# Fitting a minibinder to an Acinetobacter YARHG domain

A hydrophobic patch ringed by charges asks two things of a binder: it must cover the nonpolar surface, and it must accommodate the polar groups at the rim. This is the problem posed by a YARHG domain-containing protein from Acinetobacter, where a helix displays leucine, isoleucine and alanines among glutamines and charged residues.

The target, which may be one domain of the full protein: MVLKSIAISSLVLAGFGSAYAADAQCDKLQQQKALIHAAHGYCFKDEDAKKKYGNSDCHTKKPKFSGPEAKRLAQIEEKEKELNCPKKDL

The starting design, a 65-residue helical minibinder: SDPWELMRELYRKLQEAKNLEEAKKIFEEEMEKIKKMFDSEKDFQEFVNDFKDIIEEILENKEKK

In silico complex, binder last:
């Protein structure tokens, strides 16, 4: 059953050891937050977020997240505080 | 479309998948589309690397069910 875990693990393991400098990590965290929101139809409010992330098919300003998603979002926000990431609204 | 939009669709479809078998099929099909948007394997991996942990989490959650 080659398709189940091995291919996914191989893709993940091929990640680069690019610099995890605070600026790059902050950008990654923001993109992850935006992706999770956009996938649930979130209509971005911030003009820079609208330009960067789009989401023209949006339908809500209060998306509902699953338990695991809410936990992931909280972890992202905690890491942003730890790194002193610039505050960027969505 | 750009790679961001395809990644958004991948994430959404994975969340909606009923089981791991369906999720893996979606992953393979959609990731191939994303890969084609890059001129090099390096650029593709750099883009995907930013999202790998959230994608892995979704797939692990499907496995637990």
């Amino acid at each position: 059953m080659v398709l189940k875990s091995i291919a996914i693990s191989s893709l993940v393991l091929a990640g680069f050891g690019s610099a995890y400098a605070a600026d790059a990590q902050c950008d990654k965290l923001q993109q992850q937050k935006a992706l999770i929101h956009a996938a649930h139809g979130y209509c971005f409010k911030d003009e820079d977020a609208k330009k960067k992330y789009g989401n023209s098919d949006c339908h809500t300003k209060k998306p509902k997240f699953s338990g695991p998603e809410a936990k992931r979002l909280a972890q992202i926000e905690e890491k942003e505080k730890e790194l002193n990431c610039p505050k960027k609204d969505l | 479309s750009d790679p961001w939009e395809l990644m958004r669709e991948l994430y959404r479809k994975l969340q909606e998948a009923k089981n791991l078998e369906e999720a893996k099929k979606i992953f393979e099909e959609e990731m191939e589309k994303i890969k084609k948007m890059f001129d090099s394997e390096k650029d593709f991996q750099e883009f995907v690397n930013d999202f790998k942990d959230i994608i892995e989490e979704i797939l692990e959650n499907k496995e637990k069910k």

Every structure and outcome here is a computer prediction, and no binding has been measured. Each step mutates the baseline, meaning the best design so far, and is compared with it. Mutated positions always belong to the binder.

## Step 1. Position 51

The first mutation is F to H at position 51, in helix 3, where the phenyl ring rests against target Q31 and L35. It is expected to hurt badly. The model finds no reliable binding arrangement, perhaps because the smaller, more polar histidine covers leucine poorly.

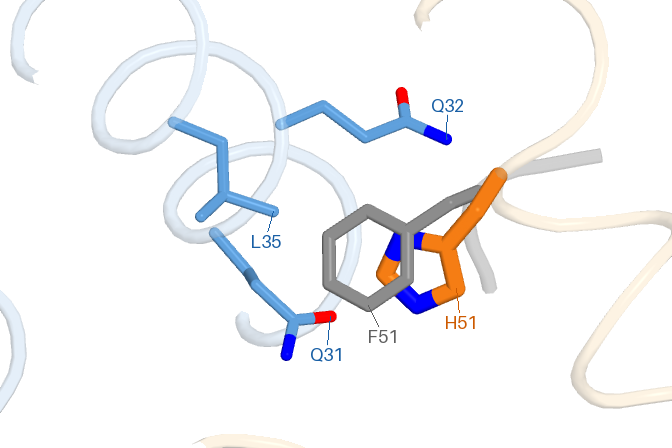
F to H at position 51 near target Q31, Q32 and L35, with the old side chain gray, the new one orange and target residues blue. Dashes in these pictures mark polar contacts in a single prediction; a bond that most other predictions lack is treated as absent in the text.

## Step 2. Positions 11, 28 and 50

This step combines Y to K at position 11, E to K at position 28 and D to E at position 50. Binder Y11, in helix 1, covers target L35, I36 and A39 and hydrogen-bonds to E69. Binder D50 touches target K28 and makes a backbone hydrogen bond with Q32, while E28 has no lasting contact.

The set is expected to hurt severely, and the binder's placement becomes uncertain. Losing the tyrosine is a plausible cause, but it is not isolated here.

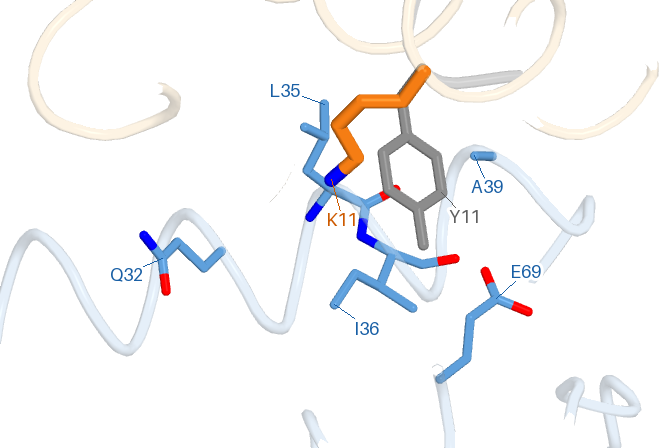
Y to K at position 11, overlaid on the earlier pose, with target Q32, L35, I36, A39 and E69.

## Step 3. Position 11

Y to L at position 11 alone removes the ring over target L35, I36 and A39 and the hydroxyl facing E69. This is expected to hurt greatly. No dependable complex emerges, suggesting that hydrophobicity alone is insufficient here.

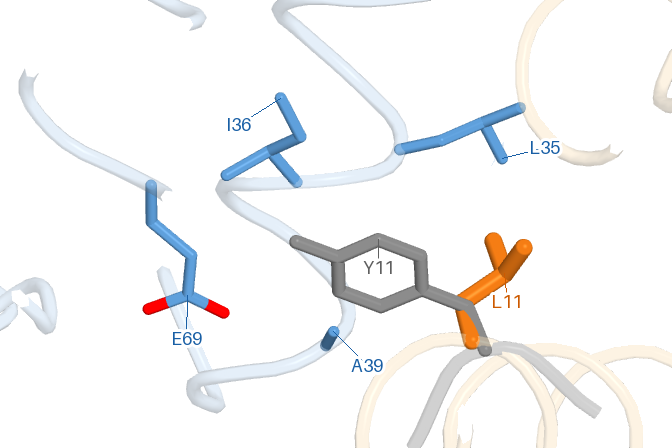
Y to L at position 11 beside target L35, I36, A39 and E69.

## Step 4. Position 11

Y to E at position 11 puts an acid where tyrosine spans the nonpolar patch and bonds to target E69. Again the mutation is expected to hurt badly, with no trustworthy placement. A carboxylate probably suits neither the patch nor the like charge beside it.

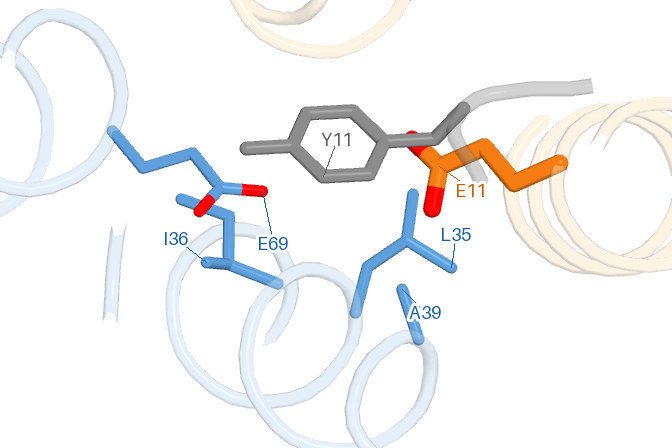
Y to E at position 11 among target L35, I36, A39 and E69.

## Step 5. Position 8

In helix 1, binder R8 lies along target L35, A38 and A39 and hydrogen-bonds to N55. Changing R to Y at position 8 is expected to hurt considerably. The model cannot settle on a complex; a rigid ring may be unable to follow the path of a flexible, charged chain.

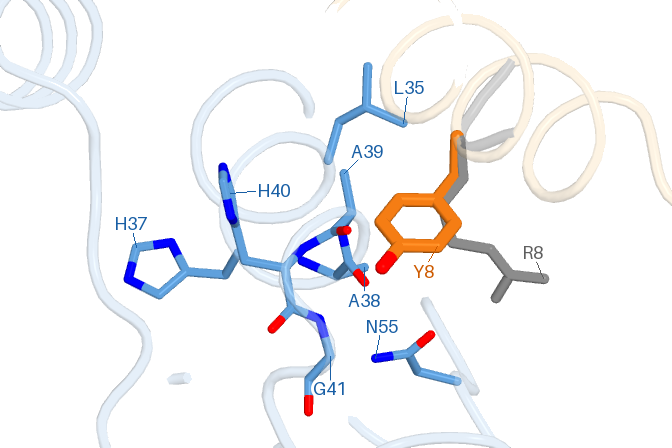
R to Y at position 8, overlaid on the earlier pose, with target L35, A38, A39 and N55.

## Step 6. Position 57

E to L at position 57 replaces a helix 3 acid that forms a salt bridge with target R72. The change is expected to hurt a great deal. Leucine still touches R72, but the binder shifts: its N61 reaches target P68, and its D53 loses a hydrogen bond to target Q32. Nonpolar contact apparently cannot replace the charge pair.

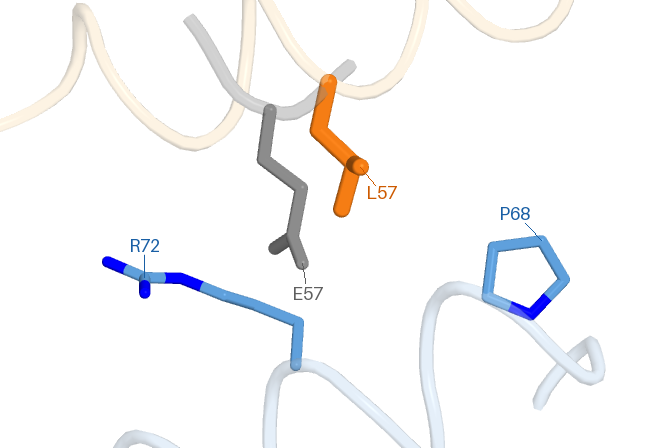
E to L at position 57 near target P68 and R72.

## Step 7. Position 11

Y to I at position 11 substitutes a branched chain for the ring contacting target L35, I36, A39 and E69. It is expected to hurt heavily, and the docking becomes unreliable. Like leucine, isoleucine lacks tyrosine's reach and hydroxyl, which may explain both results.

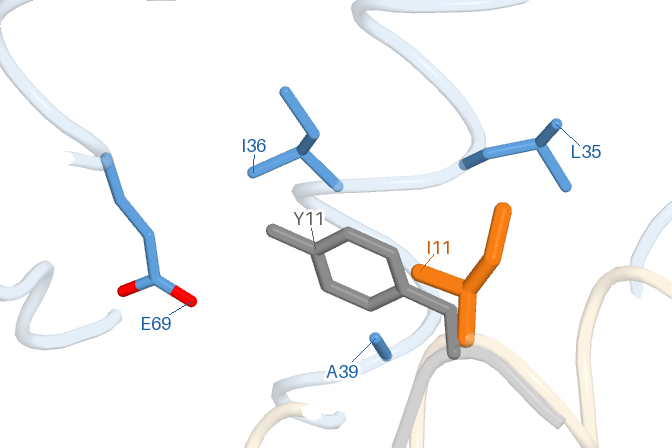
Y to I at position 11 with target L35, I36, A39 and E69.

## Step 8. Position 53

Binder D53, in helix 3, hydrogen-bonds to target Q32 and pairs with R72. Reversing its charge, D to K at position 53, is expected to hurt sharply. No credible arrangement remains, probably because target K28 and R72 repel the lysine.

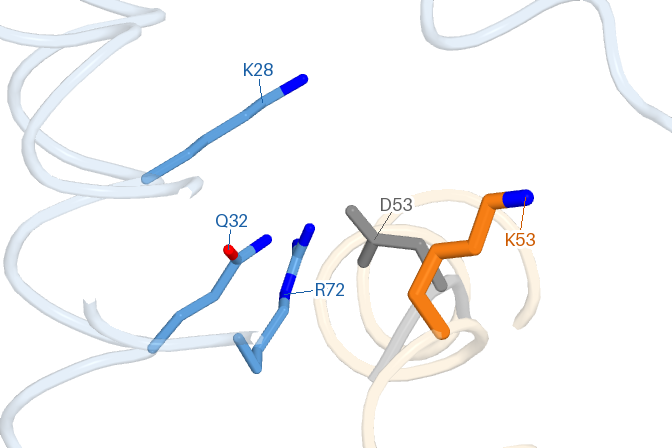
D to K at position 53 near target K28, Q32 and R72.

## Step 9. Positions 8, 42 and 51

Here the mutations are R to V at position 8, K to R at position 42 and F to H at position 51. Binder R8 contacts target L35, A38, A39 and N55, F51 meets target Q31 and L35, and K42 has no regular partner. Together they are expected to hurt badly.

In a shifted complex, valine keeps the nonpolar contacts and adds target Y53 but loses the N55 bond. Histidine retains only L35, and binder W4 leaves target A34 and L35. Given step 1, histidine could account for the damage without valine.

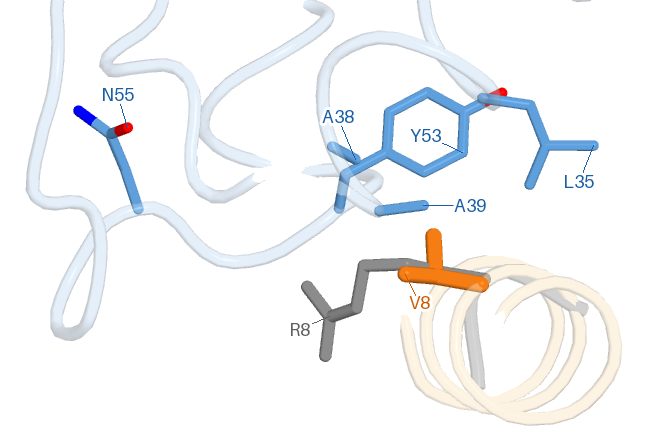
R to V at position 8 with target L35, A38, A39, Y53 and N55.

## Step 10. Positions 7, 11 and 56

M to L at position 7 accompanies Y to H at position 11 and E to Y at position 56. Binder M7 touches target L35, Y11 links the patch to target E69, and E56 makes no steady contact. This combination is expected to hurt substantially.

The binder docks differently. Histidine bonds to target E69 and touches A39 and H40, but positions 7 and 11 both abandon L35. The hydrogen bond alone therefore seems insufficient, although the three effects cannot be separated.

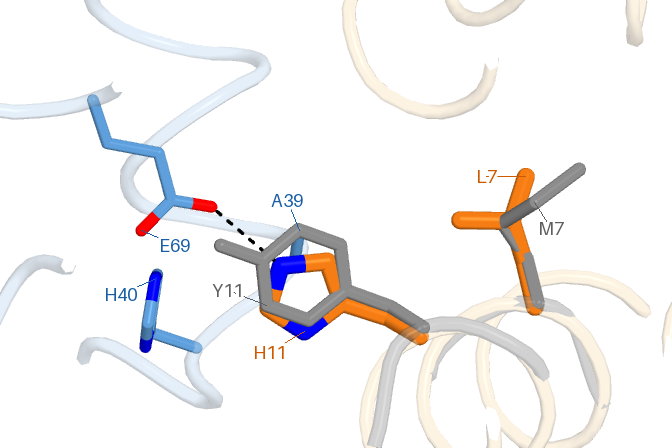
Y to H at position 11 and M to L at position 7, with the old binder overlaid on the new pose, near target A39, H40 and E69.

## Step 11. Position 8

R to K at position 8 changes the basic side chain that runs over target L35, A38 and A39 to N55. It is expected to help, and the variant becomes the baseline. Lysine keeps the same partners while the binder shifts, so the contacts do not explain the gain. Its slimmer tip may simply fit more easily.

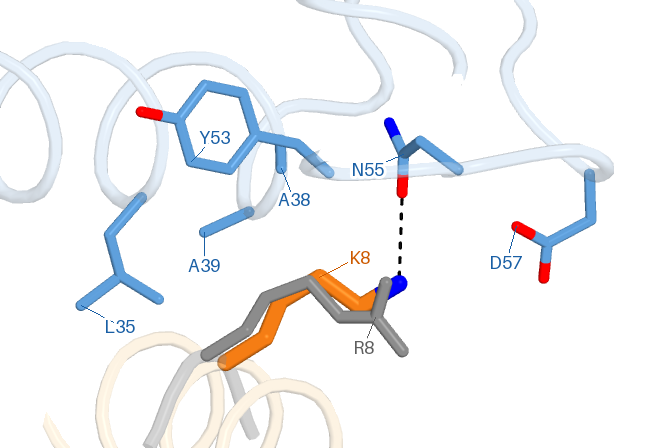
R to K at position 8 with target L35, A38, A39, Y53, N55 and D57.

## Step 12. Positions 28, 45 and 52

The mutations are E to A at position 28, Q to E at position 45 and K to A at position 52. None of these residues consistently touches the target in the new baseline. The set is expected to make little difference and is not kept. The replacements also stay clear, which probably explains their tolerance.

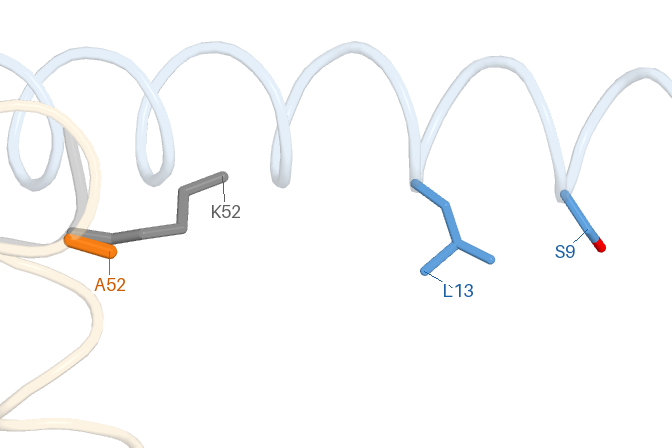
K to A at position 52 near target S9 and L13.

## Step 13. Positions 27, 28 and 53

This step makes F to H at position 27, E to V at position 28 and D to V at position 53. Only binder D53 has a steady partner, now a salt bridge with target K28. The mutations are expected neither to help nor to hurt, so the baseline stands. Valine merely grazes target Q32 and R72. Alongside step 8, this suggests that avoiding positive charge here matters more than keeping the acid.

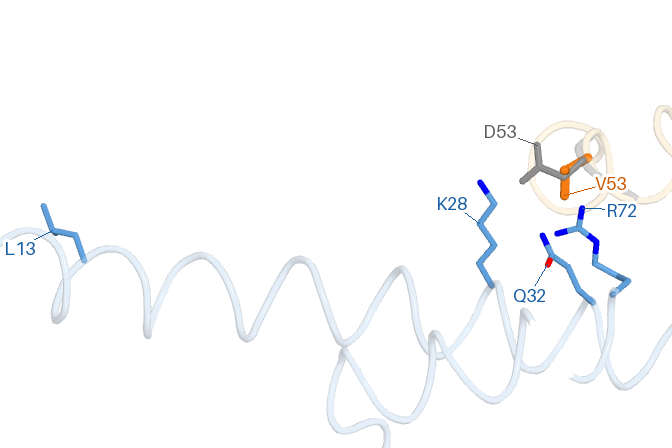
D to V at position 53 with target K28, Q32 and R72.

## Step 14. Positions 11, 51 and 56

Y to R at position 11, F to V at position 51 and E to S at position 56 replace two rings flanking target L35, plus a residue without lasting contacts. They are expected to hurt severely. The model offers no convincing complex, plausibly because L35 loses cover from both helices, though no mutation is isolated.

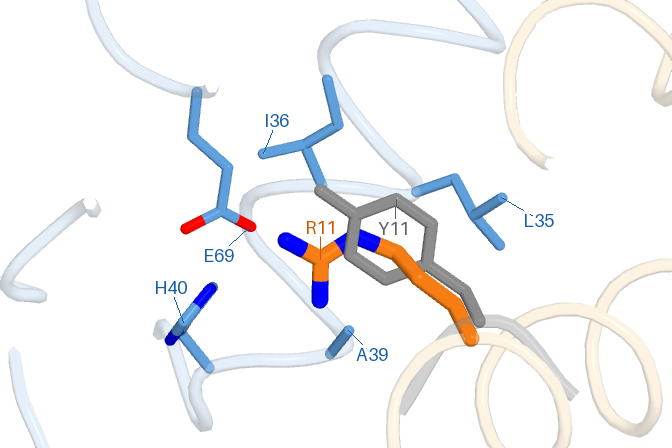
Y to R at position 11, overlaid on the earlier pose, with target L35, I36, A39, H40 and E69.

## Step 15. Position 50

D to N at position 50 neutralizes a residue that touches target K28 and forms a backbone hydrogen bond with Q32. It is expected to change little and is set aside. The backbone bond survives, while the K28 contact and a bond from binder Q15 to target E69 disappear. The charge appears dispensable.

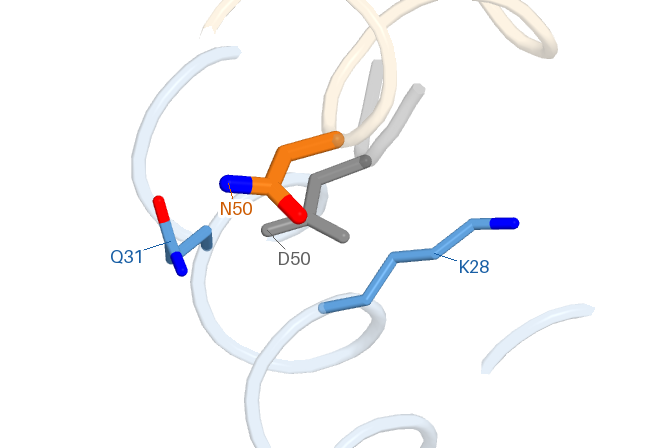
D to N at position 50 near target K28 and Q31.

## Step 16. Positions 24, 28 and 45

K to R at position 24, E to Q at position 28 and Q to S at position 45 all alter residues without persistent target contacts. Their effect is expected to be neutral, and they are not retained. The new side chains find no partners either, so presumably the interface is undisturbed.

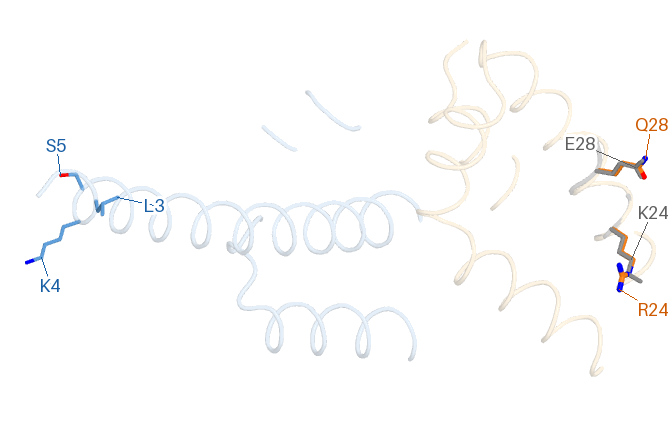
K to R at position 24 and E to Q at position 28, with target L3, K4 and S5.

## Step 17. Position 45

Q to L at position 45 makes a noncontacting helix 3 residue hydrophobic. This is expected to have little effect, leaving the baseline unchanged. The binder shifts and leucine meets target F16, but this contact outside the main site seems to add little.

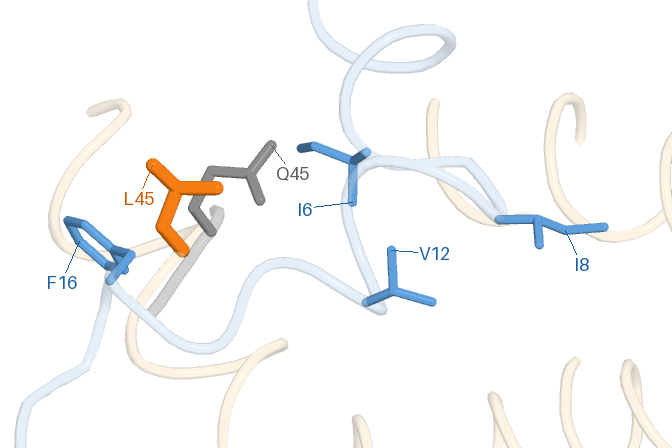
Q to L at position 45 near target I6, I8, V12 and F16.

## Step 18. Positions 8, 54 and 56

K to H at position 8 joins I to A at position 54 and E to Y at position 56. Binder K8 contacts target L35, A38, A39 and N55, I54 sits against target Q32 and R72, and E56 has no fixed partner. The trio is expected to hurt greatly, with no secure placement. Shortening either contacting side chain could be responsible.

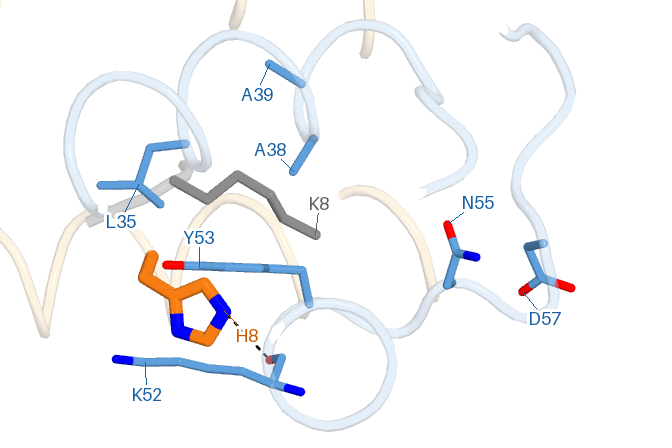
K to H at position 8 with target L35, A38, A39, N55 and D57.

## Step 19. Positions 4, 57 and 62

The mutations are W to F at position 4, E to D at position 57 and K to L at position 62. Binder W4, in helix 1, covers target A34, L35 and Y53 and hydrogen-bonds to the Y53 backbone. Binder E57 pairs with target R72, and K62 has no steady contact. The combination is expected to help and is kept.

Phenylalanine retains the packing without the hydrogen bond, aspartate preserves the salt bridge, and leucine stays off the target. Elsewhere, binder K8 gains a salt bridge with target D57, binder R12 contacts target A39, and binder D50 bonds to target Q31. A closer overall fit may explain the gain, but no single mutation can be credited.

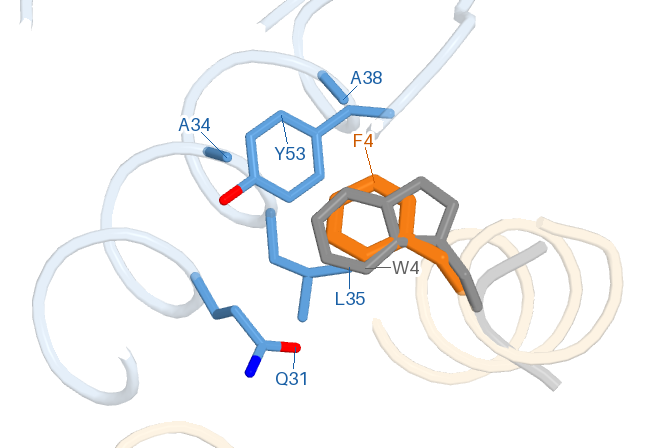
W to F at position 4 with target Q31, A34, L35, A38 and Y53.

## What this target wants from a binder

The best design carries the mutations from steps 11 and 19: SDPFELMKELYRKLQEAKNLEEAKKIFEEEMEKIKKMFDSEKDFQEFVNDFKDIIEDILENLEKK

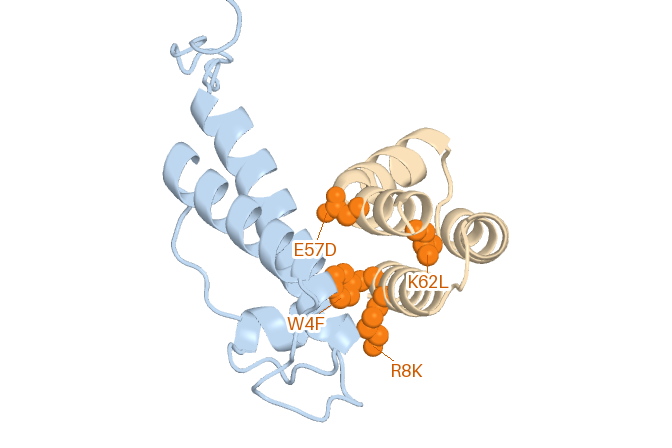
The final complex, with the target pale blue, the binder pale orange and side chains that differ from the start as orange spheres.

This design has a confidently modelled interface and is predicted to improve on the start. The predictions favor surrounding target L35 with binder F4, M7, Y11, F51 and I54. Position 11 appears to need tyrosine, which both covers the patch and bonds to target E69. Position 51 favors phenylalanine over histidine, while position 4 accepts either aromatic tried.

At the rim, the predictions favor lysine at binder position 8, reaching target N55 and D57, and an acid at binder position 57, facing target R72. Binder positions 50 and 53 tolerate the neutral replacements tried, and changes at peripheral positions such as 24 and 45 offer little.

The changes to avoid, on these predictions, are aliphatic or charged residues at position 11, a bulky ring at position 8, a positive charge at position 53 and loss of the acid at position 57.